# Redesigning a minibinder against an IS4-like transposase domain

The target is a transposase IS4-like domain-containing protein from Hyphomicrobiales.

Target sequence: MLTLCGVLMHSSLAVTLTGTPLGLTAAKFWTRTKFKGTLALKRHINPTRVPIETKESYRWLENLRQSIALVGAPERCVHVGDRESDIYKLYCTAQDLGTSFLVRVQTNRLAERPADAAPHDPAHRVFAQLAAAPWEGRHRITVDQDETTWLQVKFAAINTLPPVGKQKRYSPQVLTYIHALEENPPPGREPIDWKVVTNLPVEDLSAAVEKLGWYALRWKAEVFHKVMKSGCRAEEARLETAERLAKFLALIAVVS

Starting binder: GLPPVRAEITPDQLRASGEVRDAEGRPVRLMIVLNRDPDDGLYDLTIIIDYPERGRAIRLHLLSPENRQTRAEARAFIDAAVEALEILQRQ

Predicted structure:
Amino acid sequence: MLTLCGVLMHSSLAVTLTGTPLGLTAAKFWTRTKFKGTLALKRHINPTRVPIETKESYRWLENLRQSIALVGAPERCVHVGDRESDIYKLYCTAQDLGTSFLVRVQTNRLAERPADAAPHDPAHRVFAQLAAAPWEGRHRITVDQDETTWLQVKFAAINTLPPVGKQKRYSPQVLTYIHALEENPPPGREPIDWKVVTNLPVEDLSAAVEKLGWYALRWKAEVFHKVMKSGCRAEEARLETAERLAKFLALIAVVS
Amino acid sequence: GLPPVRAEITPDQLRASGEVRDAEGRPVRLMIVLNRDPDDGLYDLTIIIDYPERGRAIRLHLLSPENRQTRAEARAFIDAAVEALEILQRQ
Repeated sequence: MLTLCGVLMHSSLAVTLTGTPLGLTAAKFWTRTKFKGTLALKRHINPTRVPIETKESYRWLENLRQSIALVGAPERCVHVGDRESDIYKLYCTAQDLGTSFLVRVQTNRLAERPADAAPHDPAHRVFAQLAAAPWEGRHRITVDQDETTWLQVKFAAINTLPPVGKQKRYSPQVLTYIHALEENPPPGREPIDWKVVTNLPVEDLSAAVEKLGWYALRWKAEVFHKVMKSGCRAEEARLETAERLAKFLALIAVVS
Repeated sequence: GLPPVRAEITPDQLRASGEVRDAEGRPVRLMIVLNRDPDDGLYDLTIIIDYPERGRAIRLHLLSPENRQTRAEARAFIDAAVEALEILQRQ
């Protein structure tokens, strides 16, 4: 069973509603143009030299290298990221360093065509190939304290191509895509519809569910951190912060 | 016992680490890491969960703008993380 939002999510939802006018929309504020901050723009006045990738993308790559240096065991590590981390260079860097990733998909990347595909066949892209894969099974998860829901789960290994214009610099990679789609989403909340990509093997439903659990853990951590950051104002709030963090870390320790 | 909870405070990194037990008594090593971005001086949060009996470490990278912290905010979060790890070790 994949537990997404146990007791901690219920507590976070209450605090989030009181403290979330910027939190829930912050992803919309983080645009590619923010990487051009005042210092960077003053040092790089030639617009054609401004990197195409966002600041979050470059921080992800830098943090990947720092995390490996911190532990020294890249082959044991799975680096879990959200949609801003869906960067082809990250996948290549992980290959070069012998480490693994699990990232929420943003981009409908190019894929190697089947040998008999027409030149304009949309099957040359990962979403079309994933859509054509059969559903592998159902998995029940807990969304809130007492709410459960069913996800349809499928996965496919897809030979993913570098972006156009980067194919001399980067090689194709066979990556596994996992799609988890809520069967009967209730009114009143956003349906679960996740695509994640990994360089780890996914050979059956159980392996796919495990990876979905790791992504869900990152999502829980992000929501929790946003709530904790906005609520930490007084001495008594700091004691509650530590107690809530302890409950969250206990939850993390159980998801194995 | 468990190894003591540790905190490491430097200009570029704030860290809290500790070992706890899962429901089956297996060790889980937790590390909460805040790394300074030299471009703007704000800190990014990473949570590392190491499962030595499974041979796997999960690294959660929290790079959304809402998760970026000043040094004062990052220090307060690390202080809370140390206390949280100590609570878990007592249980």

Every structure and effect on binding described here is a computer prediction, not a measurement.

## Arg15Val, Tyr51Leu and Arg56Leu

The first design changes binder strands, with valine in place of Arg15 and leucine in place of both Tyr51 and Arg56. On the target, Arg15 touches Leu70, Tyr51 hydrogen-bonds to the backbone of Ile252 and Val255, and Arg56 lies against Val78 and Trp214.

The combination is predicted to be advantageous and becomes the parent sequence. Val15 leaves target Leu70, which binder Val33 picks up, and Leu51 rests on target Ser256. Leu56 keeps the arginine's partners, probably suiting that greasy patch better without a charge, though no swap can be credited alone.

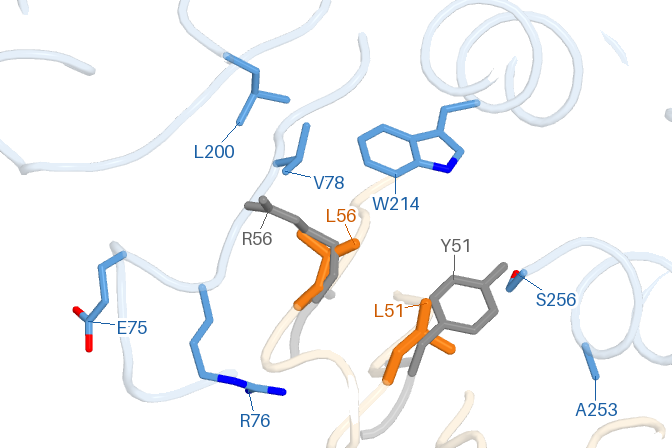
Arg56Leu and Tyr51Leu near target Val78, Trp214 and Ser256, with old side chains gray, new ones orange and target residues blue. Each close-up shows one of several predicted models, with close polar atoms joined by dashes; only those that persist from model to model count as bonds in the text.

## Val28Asn, Leu45His and Leu62Val

Asparagine goes in place of Val28, histidine in place of Leu45 and valine in place of Leu62. The strand residues Val28 and Leu45 touch target Ala253 and His225 respectively, while Leu62, in a loop, meets target Ala221 and Glu222.

These swaps are predicted to be tolerated, and the parent sequence stays. Asn28 hydrogen-bonds to target Ser256, His45 keeps its partner, and Val62 reaches only Glu222. The new bond may offset lost packing.

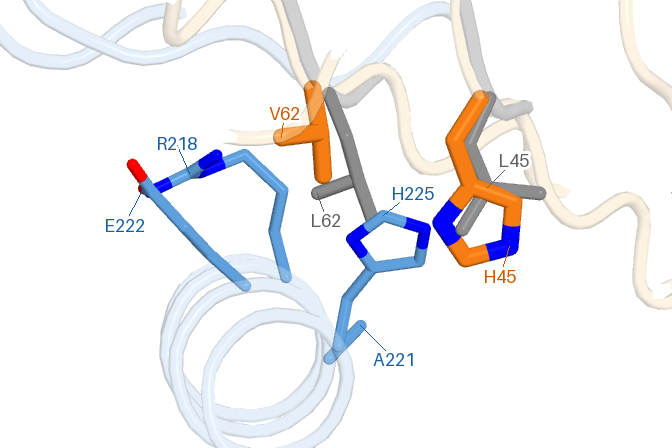
Leu62Val and Leu45His beside target Ala221, Glu222 and His225.

## Arg59Val, Leu63Phe and Glu66Asp

Binder Arg59 sits on a strand paired with the target's sheet, touching target Leu64 and hydrogen-bonding to Ser67 and His79. In the following loop, Leu63 meets target Trp60 and Glu84, and Glu66 meets Lys226 and Lys229. This design has valine in place of Arg59, phenylalanine in place of Leu63 and aspartate in place of Glu66.

The set is predicted to be strongly advantageous and becomes the new parent sequence. Val59 preserves the backbone pairing and lies on target Cys77 and His79, the latter now hydrogen-bonded to binder His61. Phe63 adds target Asn63, while Asp66 keeps the same partners. Valine favors strands and may let the sheets fit together more neatly, but its share of the gain is not isolated.

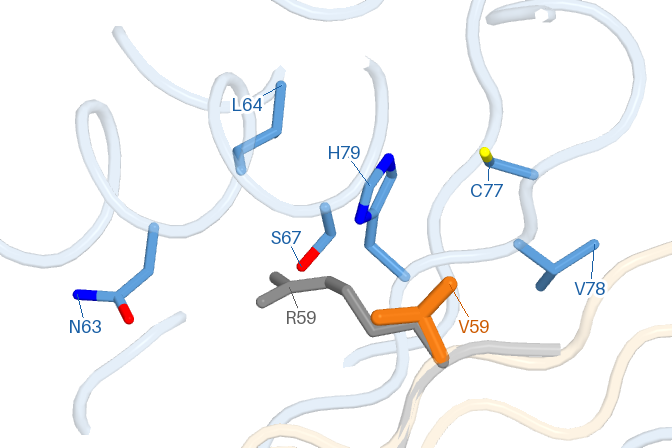
Arg59Val among target Ser67, Cys77, Val78 and His79.

## Asp39Glu, Phe63Leu and Ala80Ile

Next come glutamate in place of Asp39, leucine in place of Phe63 and isoleucine in place of Ala80. The loop residues touch target Lys55 and the Trp60 patch respectively, while helical Ala80 only grazes target Thr241, Ala242 and Leu245.

The changes are predicted to be tolerated and are not kept. Glu39 drifts from its lysine, Ile80 reaches target Arg238, Thr241 and Ala242, and Leu63 still covers Trp60. A ring at binder position 63 therefore seems dispensable.

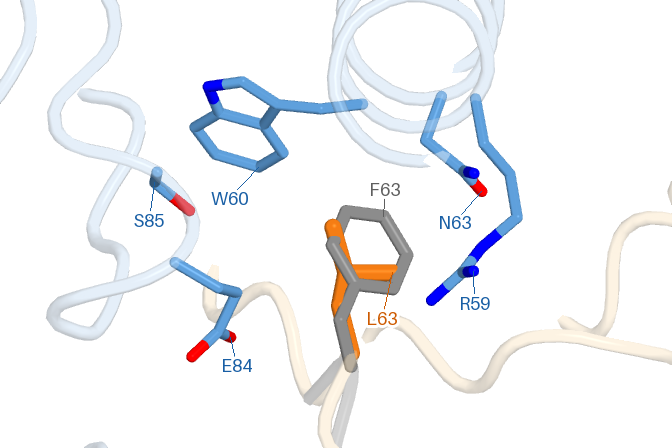
Phe63Leu next to target Arg59, Trp60 and Glu84.

## Arg54Ala, Leu60Met and Ala81Leu

Binder loop residue Arg54 forms a salt bridge with target Glu210, strand residue Leu60 nestles against target Val80, Leu217 and Arg218, and helical Ala81 brushes target Leu245. The design puts alanine in place of Arg54, methionine in place of Leu60 and leucine in place of Ala81.

Again the swaps are predicted to be tolerated, leaving the parent sequence unchanged. The bridge disappears and Met60 loses target Val80, but Leu81 presses on Leu245, perhaps compensating.

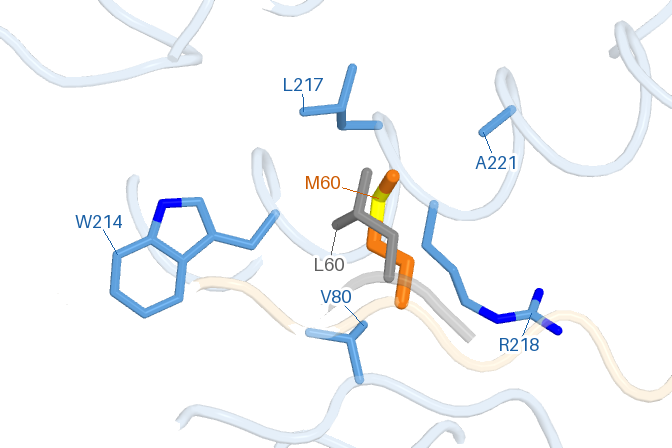
Leu60Met beside target Val80, Leu217 and Arg218.

## Ala7Leu, Phe77Leu and Glu83Asp

Here leucine stands in place of both Ala7 and Phe77, with aspartate in place of Glu83. Ala7, on the first strand, has no lasting target partner, while helical Phe77 and Glu83 touch target His225 and Ala242 respectively.

This design is predicted to be tolerated and is set aside. Leu7 stays clear of the target, and Leu77 only skims His225. Asp83 gains a salt bridge to target Arg238, which may balance that loss.

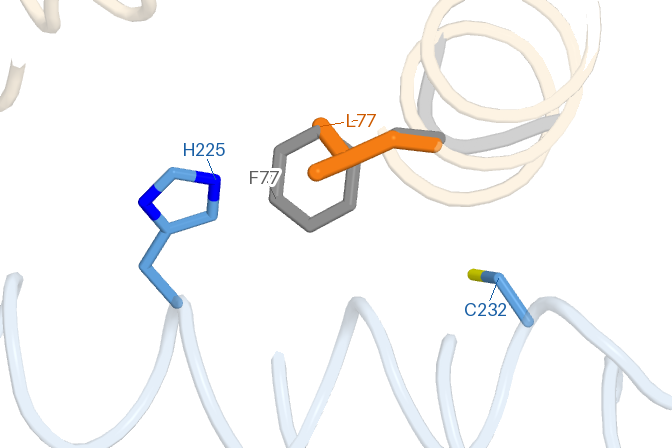
Phe77Leu near target His225 and Cys232, with the old binder overlaid on the new pose.

## Asn35Ser, Val59Tyr and Ala81Tyr

Serine goes in place of Asn35, and tyrosine in place of both Val59 and Ala81. Asn35 hydrogen-bonds from its strand to target Asn63 and Gln66, Val59 lies on target Cys77 and His79, and Ala81 is just within reach of target Leu245.

Together they are predicted to be damaging and are dropped. Ser35 loses the hydrogen bonds. Tyr59 extends to target Ser67 and Val71, which binder Ile48 no longer touches, and Tyr81 reaches target His225, Leu245 and Leu249. The rings may displace existing packing, though the shortened Asn35 could also be responsible.

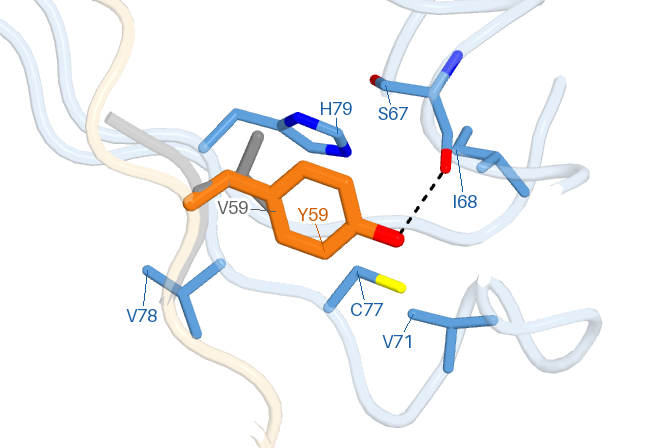
Val59Tyr among target Ser67, Val71, Cys77 and His79.

## Leu30Phe, Leu62Val and Leu85Val

This design has phenylalanine in place of Leu30 and valine in place of both Leu62 and Leu85. Strand residue Leu30 and helix residue Leu85 converge on target Leu249, while Leu62 spans target Arg218, Ala221 and Glu222.

The result is predicted to be severely damaging, so the parent sequence stands. The binder shifts: Phe30 keeps target Leu249, but Val85 and binder Ile32 lose it, and Val62 holds only Arg218. Since Val62 appeared in an earlier tolerated design, disturbed packing around Leu249 is the likelier cause.

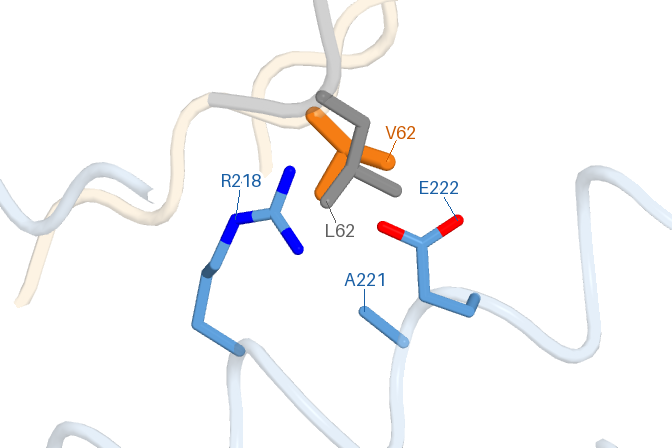
Leu62Val near target Arg218, Ala221 and Glu222, with the old binder overlaid on the new pose.

## Leu56Ile, Asn67Arg and Ile87Glu

Binder Leu56 touches target Trp214, loop residue Asn67 hydrogen-bonds to target His225, and helical Ile87 meets target Glu243 and Ala246. Now isoleucine is in place of Leu56, arginine in place of Asn67 and glutamate in place of Ile87.

All three together are predicted to be tolerated, and none is kept. Ile56 holds the tryptophan, while Glu87 loses contact. Arg67 pairs with target Glu222 but also approaches the positive Lys226, so attraction and repulsion may cancel.

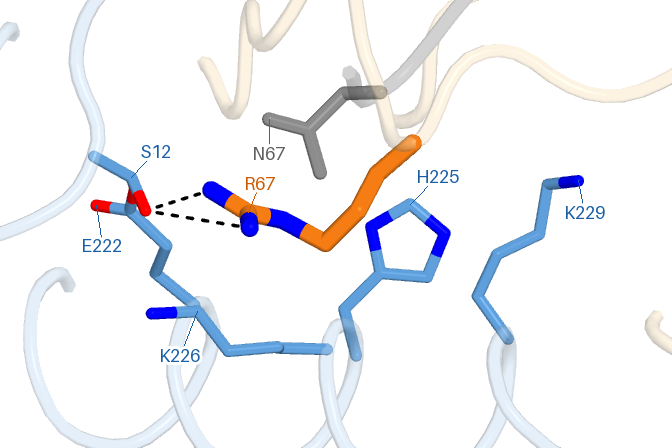
Asn67Arg among target Glu222, His225 and Lys226.

## Gln13Glu, Pro38Val and Pro65Trp

The swaps are glutamate in place of Gln13, valine in place of Pro38 and tryptophan in place of Pro65. Strand residue Gln13 grazes target Gln66 and Leu70, Pro38 grazes target Arg59, and loop residue Pro65 has no regular partner.

The trio is predicted to be tolerated and goes no further. Glu13 settles on target Leu70 and Val38 loses touch. Trp65 lies across target Lys55, Glu56 and Arg59, a charged surface that probably offers a large ring little reward.

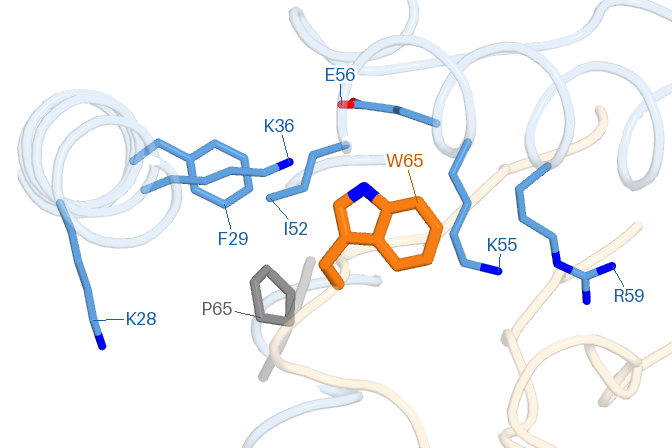
Pro65Trp beside target Lys55, Glu56 and Arg59.

## Met31Leu, Leu51Arg and Phe77Tyr

Leucine goes in place of Met31, arginine in place of Leu51 and tyrosine in place of Phe77. The outgoing residues, the first two on strands, rest on target Leu70, Ser256 and His225 respectively.

With the swaps predicted to be tolerated, the parent sequence remains. Leu31 and Tyr77 keep their partners, and Arg51 hydrogen-bonds to target Ser256 and the Ala253 backbone. Binder position 51 apparently accepts polar as well as greasy side chains.

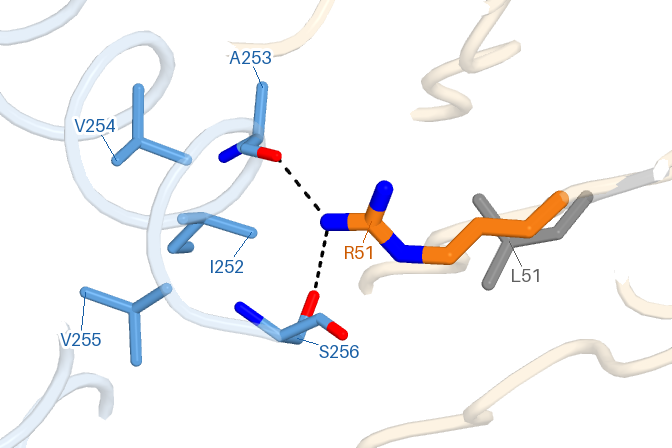
Leu51Arg near target Ala253 and Ser256.

## Asp39Arg, Phe63Ile and Pro65Asp

In the binder's loops, Asp39 touches target Lys55, Phe63 covers target Trp60, Asn63 and Glu84, and Pro65 is free. The design uses arginine in place of Asp39, isoleucine in place of Phe63 and aspartate in place of Pro65.

It is predicted to be tolerated and is not carried forward. Arg39 bonds to the target's Lys55 backbone, and Ile63 retains Trp60. Asp65 bridges to target Arg59 but sits near the negative Glu56, plausibly erasing any benefit.

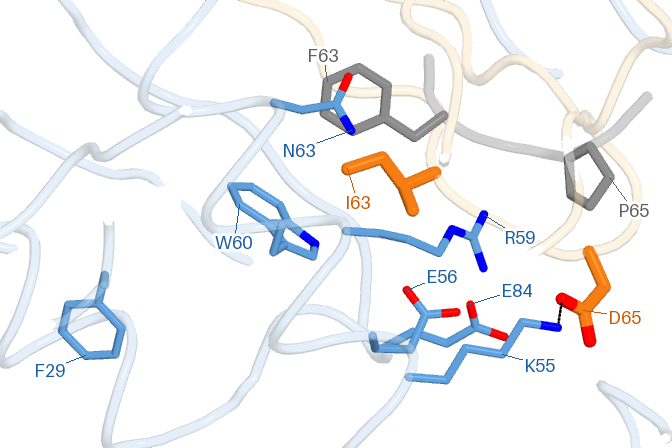
Phe63Ile and Pro65Asp near target Glu56, Arg59 and Trp60.

## Val28Met, Arg36Asp and Leu88Ile

Methionine is in place of Val28, aspartate in place of Arg36 and isoleucine in place of Leu88. Val28 touches target Ala253, Arg36's strand backbone bonds to target Arg59, and helical Leu88 lies on target Ala246, Leu249 and Ala250.

These too are predicted to be tolerated and are left behind. Each newcomer keeps the same partners. The charge reversal probably matters little because that bond uses the binder's backbone.

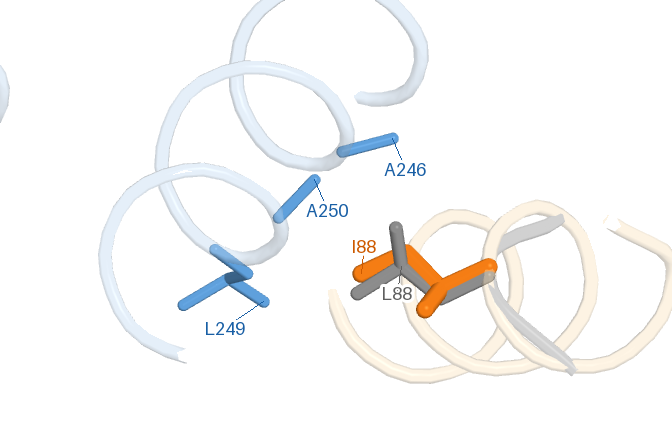
Leu88Ile against target Ala246, Leu249 and Ala250, with the old binder overlaid on the new pose.

## Gly55Ala, Asn67Met and Glu83Tyr

Strand residue Gly55 skims target Arg76, Asn67 bonds to target His225, and Glu83 touches target Ala242. This design carries alanine in place of Gly55, methionine in place of Asn67 and tyrosine in place of Glu83.

The set is predicted to be tolerated, and the parent sequence holds. Ala55 stays peripheral and Tyr83 adds target Leu239. Met67 trades the hydrogen bond for packing on target Glu222, His225 and Lys226, seemingly an even exchange.

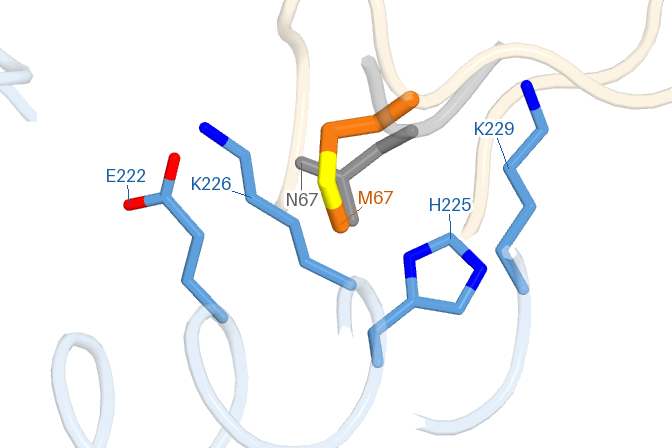
Asn67Met beside target Glu222, His225 and Lys226.

## Asp44Tyr, Leu56Ile and Glu73Tyr

Tyrosine goes in place of both Asp44 and Glu73, and isoleucine in place of Leu56. Strand residue Asp44 forms a salt bridge with target Arg59, Leu56 touches target Trp214, and helical Glu73 brushes target Arg233.

The design is predicted to be tolerated but is not adopted. Ile56 keeps its partner, and Tyr73 leans on target Lys229. Tyr44 gives up the bridge, but binder Asp37 forms one with the same arginine, possibly covering the loss.

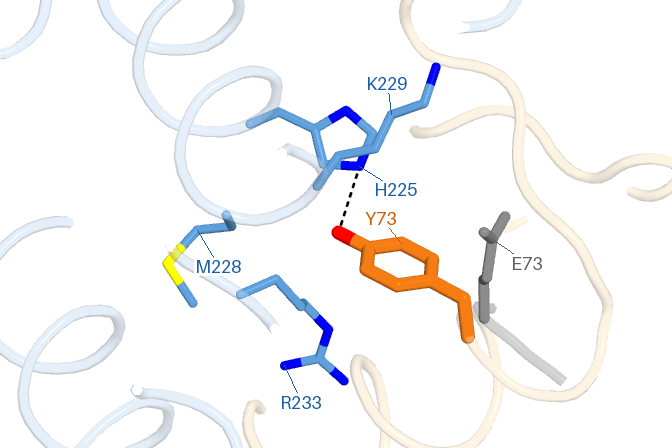
Glu73Tyr near target Lys229 and Arg233.

## Gly55Lys, Ala57Val and Ala80Gly

Here lysine is in place of Gly55, valine in place of Ala57 and glycine in place of Ala80. Gly55 and Ala80 barely reach the target, while Ala57 touches target Val71 and pairs its backbone with Arg76 and Val78.

The swaps are predicted to be tolerated and are not kept. Lys55 and Gly80 remain marginal, and Val57 adds packing on target Arg76 and Cys77. The preserved strand pairing may matter more than this extra contact.

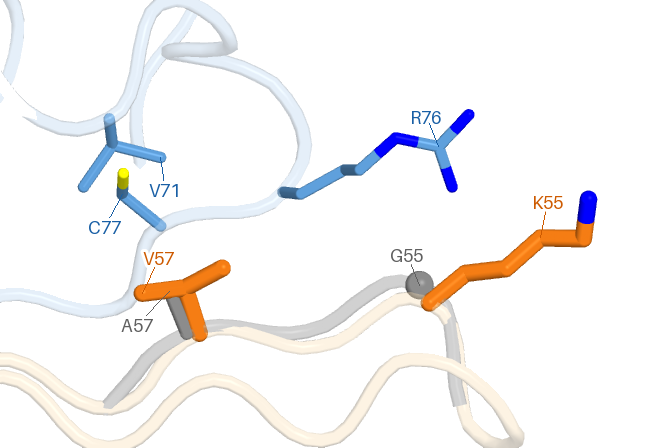
Ala57Val and Gly55Lys near target Val71, Arg76 and Cys77.

## The best design and what the target wants

The best design is the third, which carries Val15, Leu51, Leu56, Val59, Phe63 and Asp66. It has a confidently modelled interface and is predicted to be strongly advantageous relative to the start.

Final binder: GLPPVRAEITPDQLVASGEVRDAEGRPVRLMIVLNRDPDDGLYDLTIIIDLPERGLAIVLHLFSPDNRQTRAEARAFIDAAVEALEILQRQ

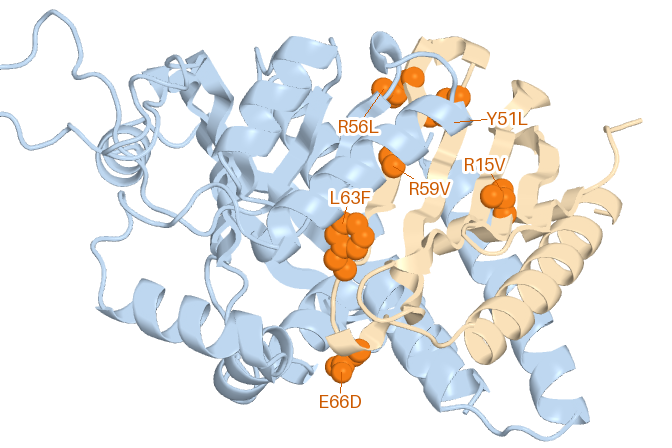
The whole final complex, with the target pale blue, the binder pale orange and side chains that differ from the start as orange spheres.

The predictions favor a binder whose residues 57, 59 and 61 pair through their backbones with target Arg76, Val78 and Val80. Along that binder strand, they favor leucine or isoleucine at 56 against target Trp214, compact valine at 59, and histidine at 61 bonding to target His79. Binder position 63 suits a hydrophobic side chain over target Trp60, with or without a ring.

A second anchor appears to be target Leu249, surrounded by binder Leu30, Ile32, Leu85 and Leu88. The predictions favor keeping that cluster and binder Asn35, and avoiding tyrosines at 59 and 81 together, although these warnings all come from combined swaps. Binder positions 39, 51, 65, 67 and 83 accept varied chemistry, but designs adding salt bridges or bulk there bring no predicted gain.